User: The target is a DUF2505 domain-containing protein from Mycobacterium.

Target sequence: MSRSFDVLTESPASVEQIHAAFGREDYWLARIAAGAAETTLDSLDADADGTVIVRTTQRLGRQILPGPVAKFVPGEVKIVQTETWRPDGQRQVRGRVSVSASGGLGSGHAETWLAPTNGSGSQLRAVLQV

Starting antibody Fv, numbered sequentially along each chain: VH: EVQLQQSGAEIVRSGASVKLSCAASGFLKIILGMHWVKQRPEQGLEWIGWILPQLGVTAYAPKFQGKATMTADTSSNTAYLQLSRLTSEDTAVYFCNGIVYVPGVGLERYWGQGTTLTVSS VL: DVLMTQTPLSLPVSLGDQASISCRSSQSLLDSNGNTFLEWYLQKPGQSPKLLIYKVSNRASGVPDRFSGSGSGTDFTLKISRVEAEDLGVYYCFQLSNDLGTFGGGTKLEIK

Here is the predicted structure of the unmutated complex.
């Protein structure tokens, strides 16, 4: 079920350009606005060493939940996501993305890497279901 | 493209046990709840039960109490259905139906493709 | 144990007809919070079931507006305003208003 990593996406932007964008609030607000679910930016912390920690909360409603599930989630379902992005000293940016659902219904995490391509662009990779 | 991937067809002798699987794959897709459904050849749908994988809470239809055991491995995002003391009446297609968190989308009702179980004498 | 009784068992139609499928429960599906967890599914040959309607009357994503659900208490109806070829198959109602789910027996929608 697991793989060492899988390529999620590629970009013509460099690793350095994308990592710099991670430190900006307007980047995350635009990313949230493009999403389908109501999401808030809870925090963004960008350290001098290049580490970025970002937390968001998505609010997903409950209308599709079956009756027994609904008793464990008295309000709407919330998904809290935390992303940590850290330069690794080899022109890559290592990430960890964690997700948890309200009511203890579920959680998951993934390890990610933002790495250069042969050209001037970049690719995002992940280890799925570690 | 299959939303939930179920394990392959099984041929199993009468009296044995079998364990069927149902997994979500994809970046940070999370199974929040799972139903199992049985369909005998040319018959209707029968509800087996539900499981909340993270909480370990289950409920079974009375017909399947003692026949079916639902479990999950949250680290692999996989749910399991074990069937014991197999008879010809257990020959069927078994479906999973999950409530899955999908990043960027929200909550989705996903179905597996079904697993055909054949119980031989 | 909630018994779900679907009628008719078979519903022959011409394309463009209105179709109506009934589902009756042996006890009220109204729960203590005022919710009714009654769903409708379509299963085409060789396929997994597909959710059409949840909580009595809400269409699932991507389901055409010619499908509508109604009812309360013990009596529920699925209507198709103009049947298309892609609507053919077996329809099931399903309840999960308590801990134990129950499917109806199914209604085969087929061409006359």
């Amino acid at each position: 079920m697991s793989r060492s990593f899988d390529v999620l996406t590629e970009s013509p932007a460099s690793v350095e350009q994308i990592h710099a964008a991670f430190g900006r609030e307007d980047y995350w607000l635009a990313r949230i606005a493009a999403g389908a679910a109501e999401t808030t930016l809870d925090s963004l912390d960008a350290d001098a060493d290049g580490t970025v920690i970002v937390r968001t909360t998505q609010r997903l409603g409950r209308q599709i939940l079956p009756g027994p599930v609904a008793k464990f989630v008295p309000g709407e379902v919330k998904i809290v996501q935390t992303e940590t992005w850290r330069p690794d000293g080899q022109r890559q940016v290592r990430g960890r993305v964690s997700v948890s659902a309200s009511g203890g219904l579920g959680s998951g995490h993934a390890e990610t890497w933002l790495a250069p391509t042969n050209g001037s662009g970049s690719q995002l990779r992940a280890v799925l279901q570690v | 493209e299959v939303q939930l991937q179920q394990s392959g067809a099984e041929i199993v002798r009468s009296g044995a046990s079998v364990k069927l699987s149902c997994a979500a794959s994809g970046f940070l897709k999370i199974i929040l709840g799972m139903h199992w459904v049985k369909q005998r050849p040319e018959q209707g749908l029968e509800w087996i039960g539900w499981i909340l994988p993270q909480l370990g809470v289950t409920a079974y239809a009375p017909k399947f109490q003692g026949k079916a055991t639902m479990t999950a491995d949250t680290s692999s995002n996989t749910a399991y259905l074990q069937l014991s003391r197999l008879t010809s009446e257990d020959t069927a297609v078994y479906f999973c139906n999950g409530i899955v968190y999908v990043p960027g989308v929200g909550l989705e009702r996903y179905w597996g493709q079904g697993t055909t179980l054949t119980v031989s004498s | 144990d909630v018994l779900m009784t679907q009628t008719p068992l078979s519903l022959p139609v011409s394309l463009g007809d209105q179709a109506s499928i009934s589902c009756r429960s042996s006890q009220s599906l109204l729960d203590s919070n005022g919710n009714t967890f009654l769903e409708w599914y379509l299963q085409k040959p060789g396929q997994s079931p597909k959710l059409l309607i949840y909580k009595v009357s809400n269409r699932a994503s991507g389901v055409p507006d010619r499908f509508s659900g109604s009812g309360s208490g013990t009596d529920f109806t699925l209507k198709i305003s103009r049947v298309e070829a892609e609507d053919l198959g077996v329809y099931y109602c399903f309840q999960l208003s308590n801990d134990l789910g129950t499917f109806g027996g199914g209604t085969k929608l087929e061409i006359k």

All structures and effects discussed here come from computation, not from experiment.

What does heavy G26A + F27Y + I31L do?

Expert: It is predicted to be damaging. Heavy F27 lies against a largely nonpolar strand surface formed by target L8, V97, A110, T112 and A126. Tyrosine loses V97 and T112, and neighboring heavy L28 loses target G108. Heavy positions 26 and 31 only graze the target before and after. The added hydroxyl may fit poorly, though it is not tested alone. The starting design remains the parent.

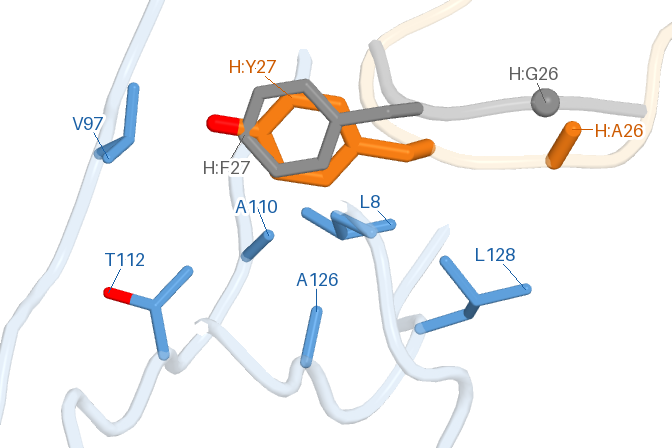
Heavy F27Y + G26A near target L8, V97, A110, T112, A126 and L128, with old side chains gray, new ones orange and target residues blue. Here and below, any dashes link polar atoms that lie close in one sampled model; the discussion ignores those that don't recur across predictions.

User: What about heavy L28F + Y101W?

Expert: This variant scores below the parent and is dropped. In CDR-H3, tryptophan preserves the tyrosine's hydrogen bond to target Q58 and its contacts with I79 and V99. In CDR-H1, phenylalanine trades target A110 for L128, while heavy F27 shifts from target L8, V97 and T112 toward F5 and V7. The larger residue at heavy 28 may be displacing its neighbor.

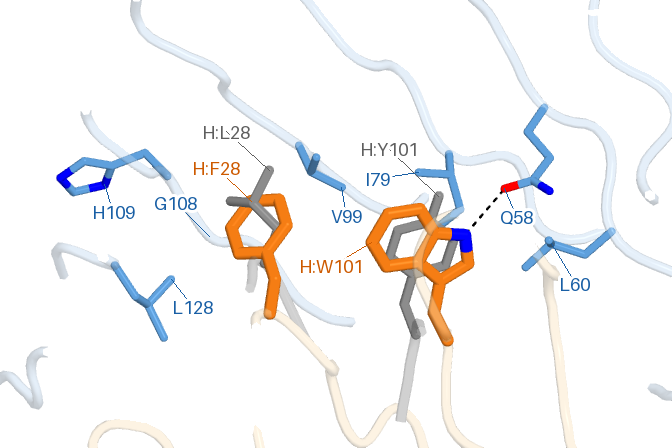
Heavy L28F + Y101W near target Q58, I79, V99, G108, H109 and L128.

User: And heavy L28F + light L96M?

Expert: The pair is predicted to be strongly damaging, so the parent stays. Methionine touches target P66 and P68 just as leucine does. Heavy F28, however, reaches only target V99 and L128, giving up V97 and G108 through A110, and heavy F27 loses L8, V97 and A110. Both variants containing L28F disturb heavy F27, which suggests crowding.

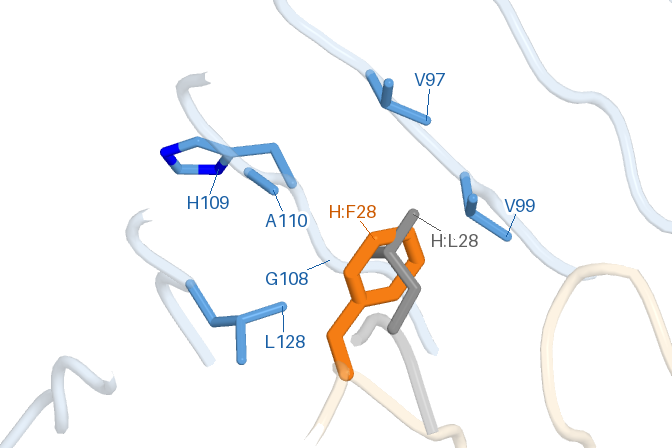
Heavy L28F near target V97, V99, G108, H109, A110 and L128.

User: How does heavy R109N + light F37Y + light N98G fare?

Expert: It is predicted to be tolerated, with no gain, and is not kept. Heavy R109 loses its hydrogen bond to the target I64 backbone, and heavy L107 also leaves I64. Light Y37 retains target P66 but not G67, and light 98 no longer brushes P68. These contacts appear dispensable, at least in this combination.

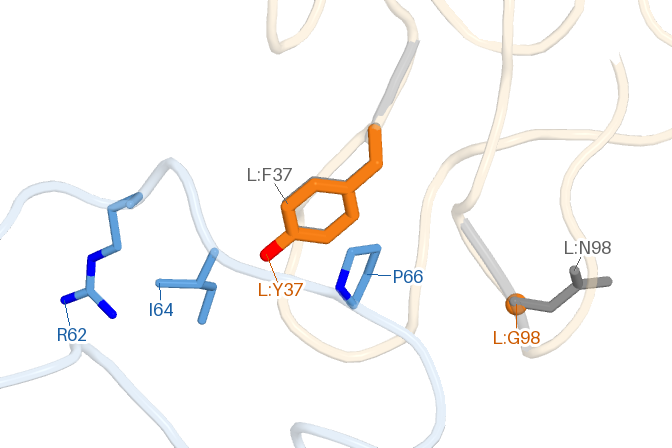
Light F37Y + N98G near target R62, I64 and P66, with the old binder laid onto the new pose.

User: What happens with heavy Q54N + light N33Y?

Expert: This is predicted to be advantageous and becomes the parent. In CDR-H2, the shorter asparagine stays against the target loop from G104 to G106 and adds a hydrogen bond to the G104 backbone. In CDR-L1, N33 has no lasting contact, whereas tyrosine lies against target R62 and hydrogen-bonds to it. Heavy W50 also gains target F72. Either substitution, or both, could account for the improvement.

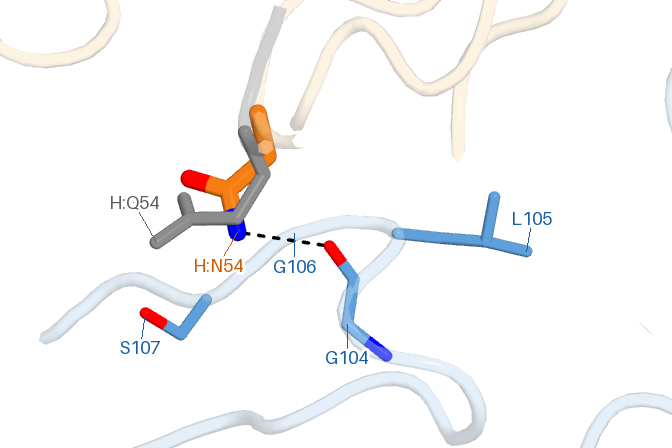
Heavy Q54N beside target G104, L105, G106 and S107.

User: What is the effect of heavy F27M + L28V + L107S?

Expert: The variant scores far below the parent and is discarded. Methionine keeps only target A110 and T112 from the patch that phenylalanine covers, and valine exchanges target V97 for V99. Serine forms hydrogen bonds with target Q58 but gives up leucine's contact with I64. The new polar contacts apparently cannot offset the lost nonpolar packing.

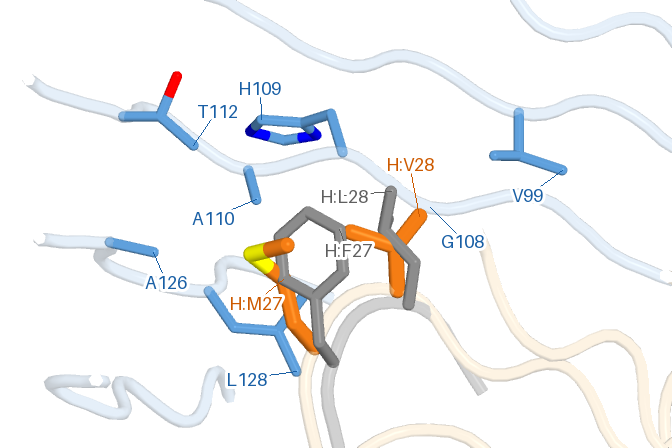
Heavy F27M + L28V near target V99, G108, H109, A110, T112 and A126.

User: What about heavy G104D alone?

Expert: It scores level with the parent, which is retained. Glycine and aspartate at this CDR-H3 position both just skim target G35 and A36. The carboxylate gains no steady partner, consistent with a neutral result.

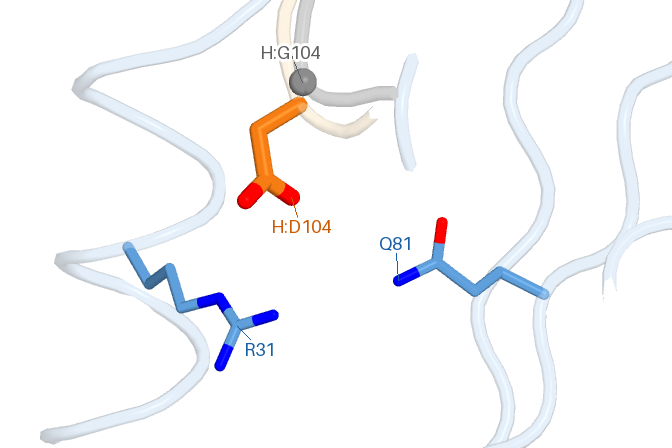
Heavy G104D with target R31 and Q81.

User: And heavy I99F?

Expert: It is predicted to be tolerated but is not adopted. Isoleucine in CDR-H3 touches target P66, and phenylalanine extends to L65 as well, while heavy W50 loses target F72. There seems to be room for a ring, with no net benefit by itself.

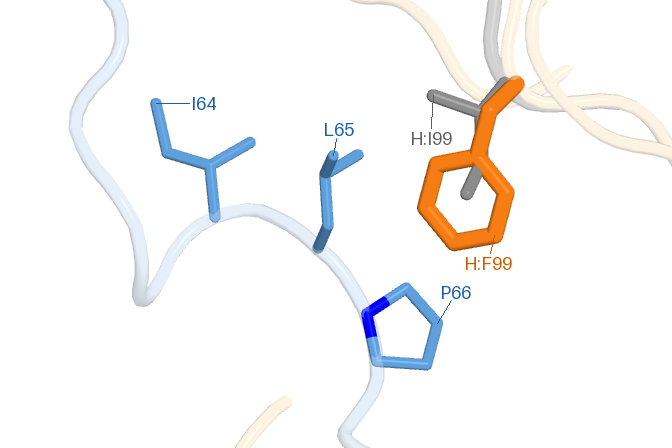
Heavy I99F beside target I64, L65 and P66.

User: What does light F37Y do alone?

Expert: The predicted effect is neutral, leaving the parent unchanged. Both rings rest on target P66 and G67, with tyrosine exchanging L65 for A70. Its hydroxyl makes no hydrogen bond to the target, so the shared ring probably does the work.

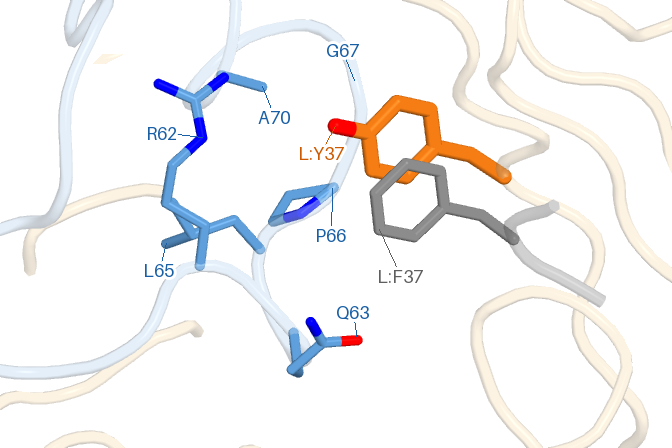
Light F37Y near target L65, P66, G67 and A70.

User: How about heavy I99F + light L96D + light N98G?

Expert: Together they score above the parent and are carried forward. In CDR-L3, L96 gives up its packing against target P66 and P68, and the backbones of light D96 and G98 hydrogen-bond to target K71, replacing the salt bridge from light D99. Heavy F99 covers both prolines, and heavy H35 and L52 gain P68.

Glycine's flexibility may help the loop turn its backbone toward the lysine while phenylalanine takes over the proline packing. I99F alone is neutral, as is an earlier combination containing N98G, and L96D is never isolated, so the credit belongs to the set.

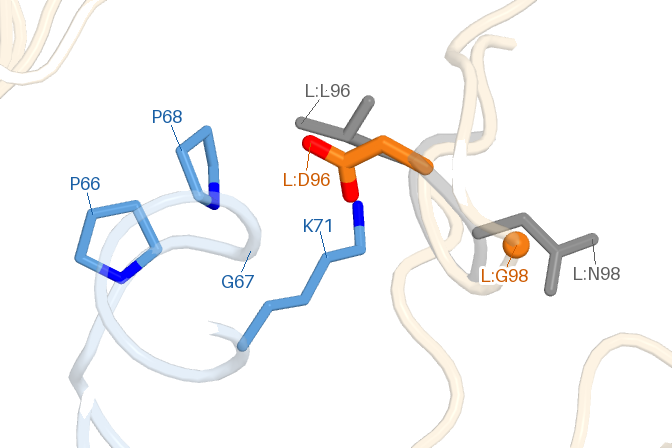
Light L96D + N98G near target P66, G67, P68 and K71.

User: What does heavy L32F do?

Expert: It is predicted to be advantageous and gives the new parent. Leucine in CDR-H1 touches only target L105, while phenylalanine also reaches V77 and A101 on the strands. The larger ring likely fills a hydrophobic space that leucine leaves partly empty, and here the gain traces to a single substitution. Nearby, heavy N54 moves its hydrogen bond from the backbone of target G104 to that of L105.

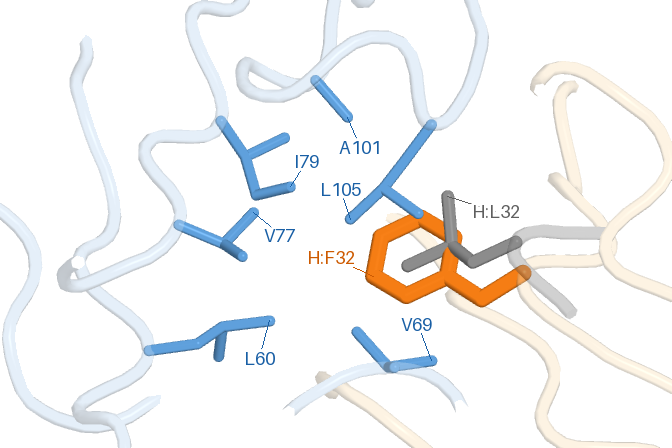
Heavy L32F among target L60, V69, V77, I79, A101 and L105.

User: And heavy F32K + G104I + V105Y?

Expert: This combination scores far below the parent and is not kept. The complex cannot be modelled reliably, so the new contacts are unknown. In the parent, heavy F32 sits among nonpolar side chains, the heavy G104 backbone hydrogen-bonds to the target A36 backbone, and heavy V105 grazes target A36 and Q58. Burying a lysine or adding bulk to CDR-H3 could each be costly.

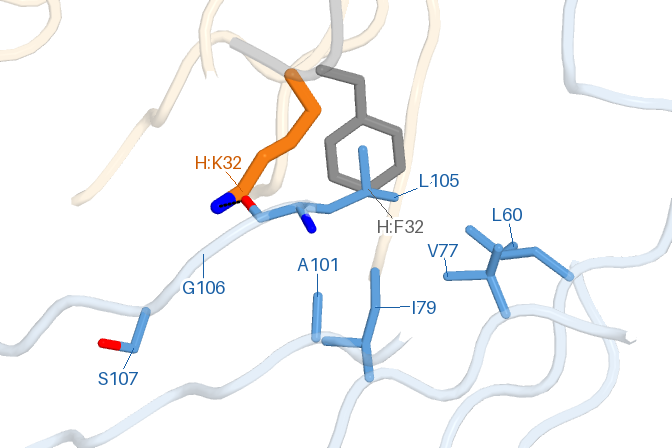
Heavy F32K with target L60, V77, I79, A101 and L105.

User: What about heavy L28V + light F37Y?

Expert: The pair is predicted to be tolerated, and the parent stands. Valine loses target V97 but holds V99 and G108 through A110, while tyrosine keeps P66 and G67. This suggests that the earlier large drop with heavy F27M + L28V + L107S owes more to the other two substitutions.

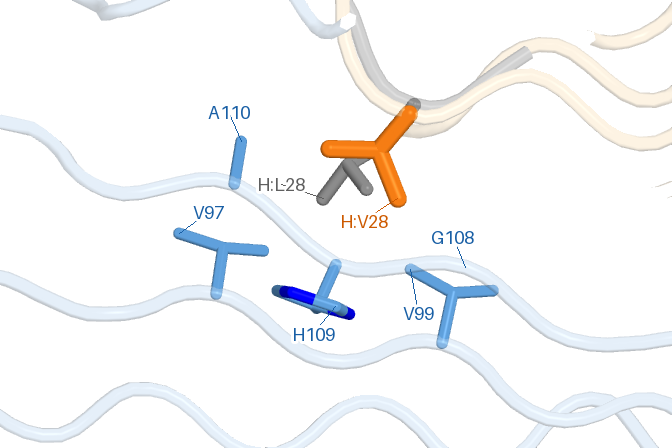
Heavy L28V near target V97, V99, G108, H109 and A110.

User: What happens with heavy F27H + heavy L28K + light D96I?

Expert: It is predicted to be severely damaging and is set aside. Histidine leaves the whole phenylalanine patch and touches only target Q129, while lysine retains just V97 and A110. Light I96 keeps both the P68 contact and the backbone hydrogen bond to K71, so that bond does not require aspartate. The likeliest cause is the polar pair in CDR-H1 facing a nonpolar surface.

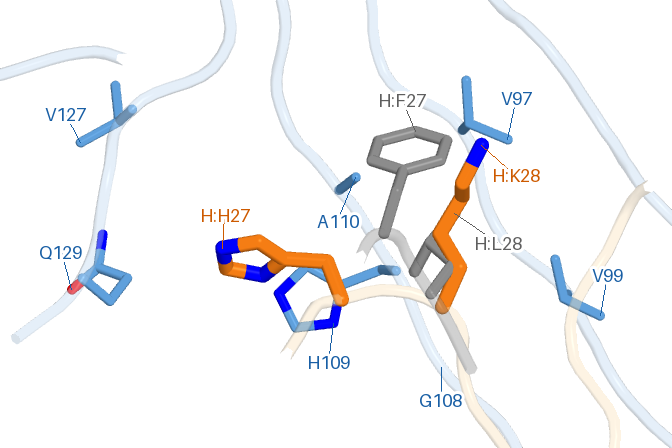
Heavy F27H + L28K near target V97, V99, A110, V127 and Q129.

User: Which design is best overall, and what does this target want?

Expert: The best carries heavy L32F + Q54N + I99F and light N33Y + L96D + N98G. It scores far above the start, with a confidently predicted interface.

Its sequence is: VH: EVQLQQSGAEIVRSGASVKLSCAASGFLKIIFGMHWVKQRPEQGLEWIGWILPNLGVTAYAPKFQGKATMTADTSSNTAYLQLSRLTSEDTAVYFCNGFVYVPGVGLERYWGQGTTLTVSS VL: DVLMTQTPLSLPVSLGDQASISCRSSQSLLDSYGNTFLEWYLQKPGQSPKLLIYKVSNRASGVPDRFSGSGSGTDFTLKISRVEAEDLGVYYCFQDSGDLGTFGGGTKLEIK

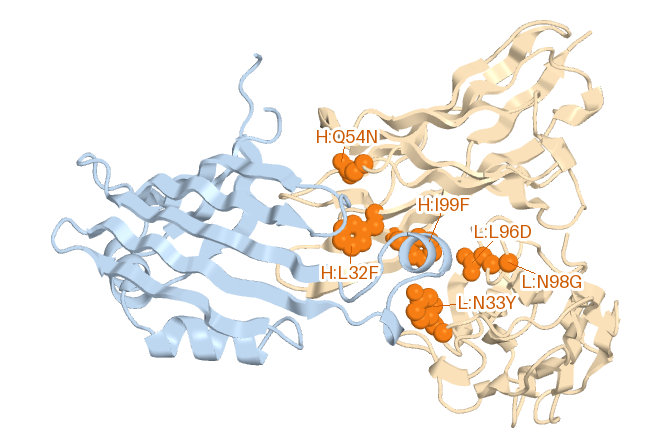
The whole final complex, with the target pale blue, the binder pale orange and side chains that differ from the start as orange spheres.

The predictions favor hydrophobic CDR-H1 side chains against the target's strands: phenylalanine at heavy 27, leucine or valine at heavy 28, and phenylalanine at heavy 32 toward target V77, A101 and L105. Heavy Y101 adds packing and a hydrogen bond to target Q58. Around target P66 through F72, the modelled interface uses nonpolar residues at heavy 50, 52, 57 and 99, and either phenylalanine or tyrosine at light 37.

The favored polar contacts, each gained as part of a combination, are heavy N54 to the backbone of the target's G104–G106 loop, light Y33 at target R62, and the backbone of light 96 and 98 to target K71.

The predictions argue against replacing heavy F27, enlarging heavy 28, or putting charge at heavy 28 or 32, although these changes all appear alongside others. Extra polar groups without a partner, as in heavy G104D or light F37Y, bring no predicted gain.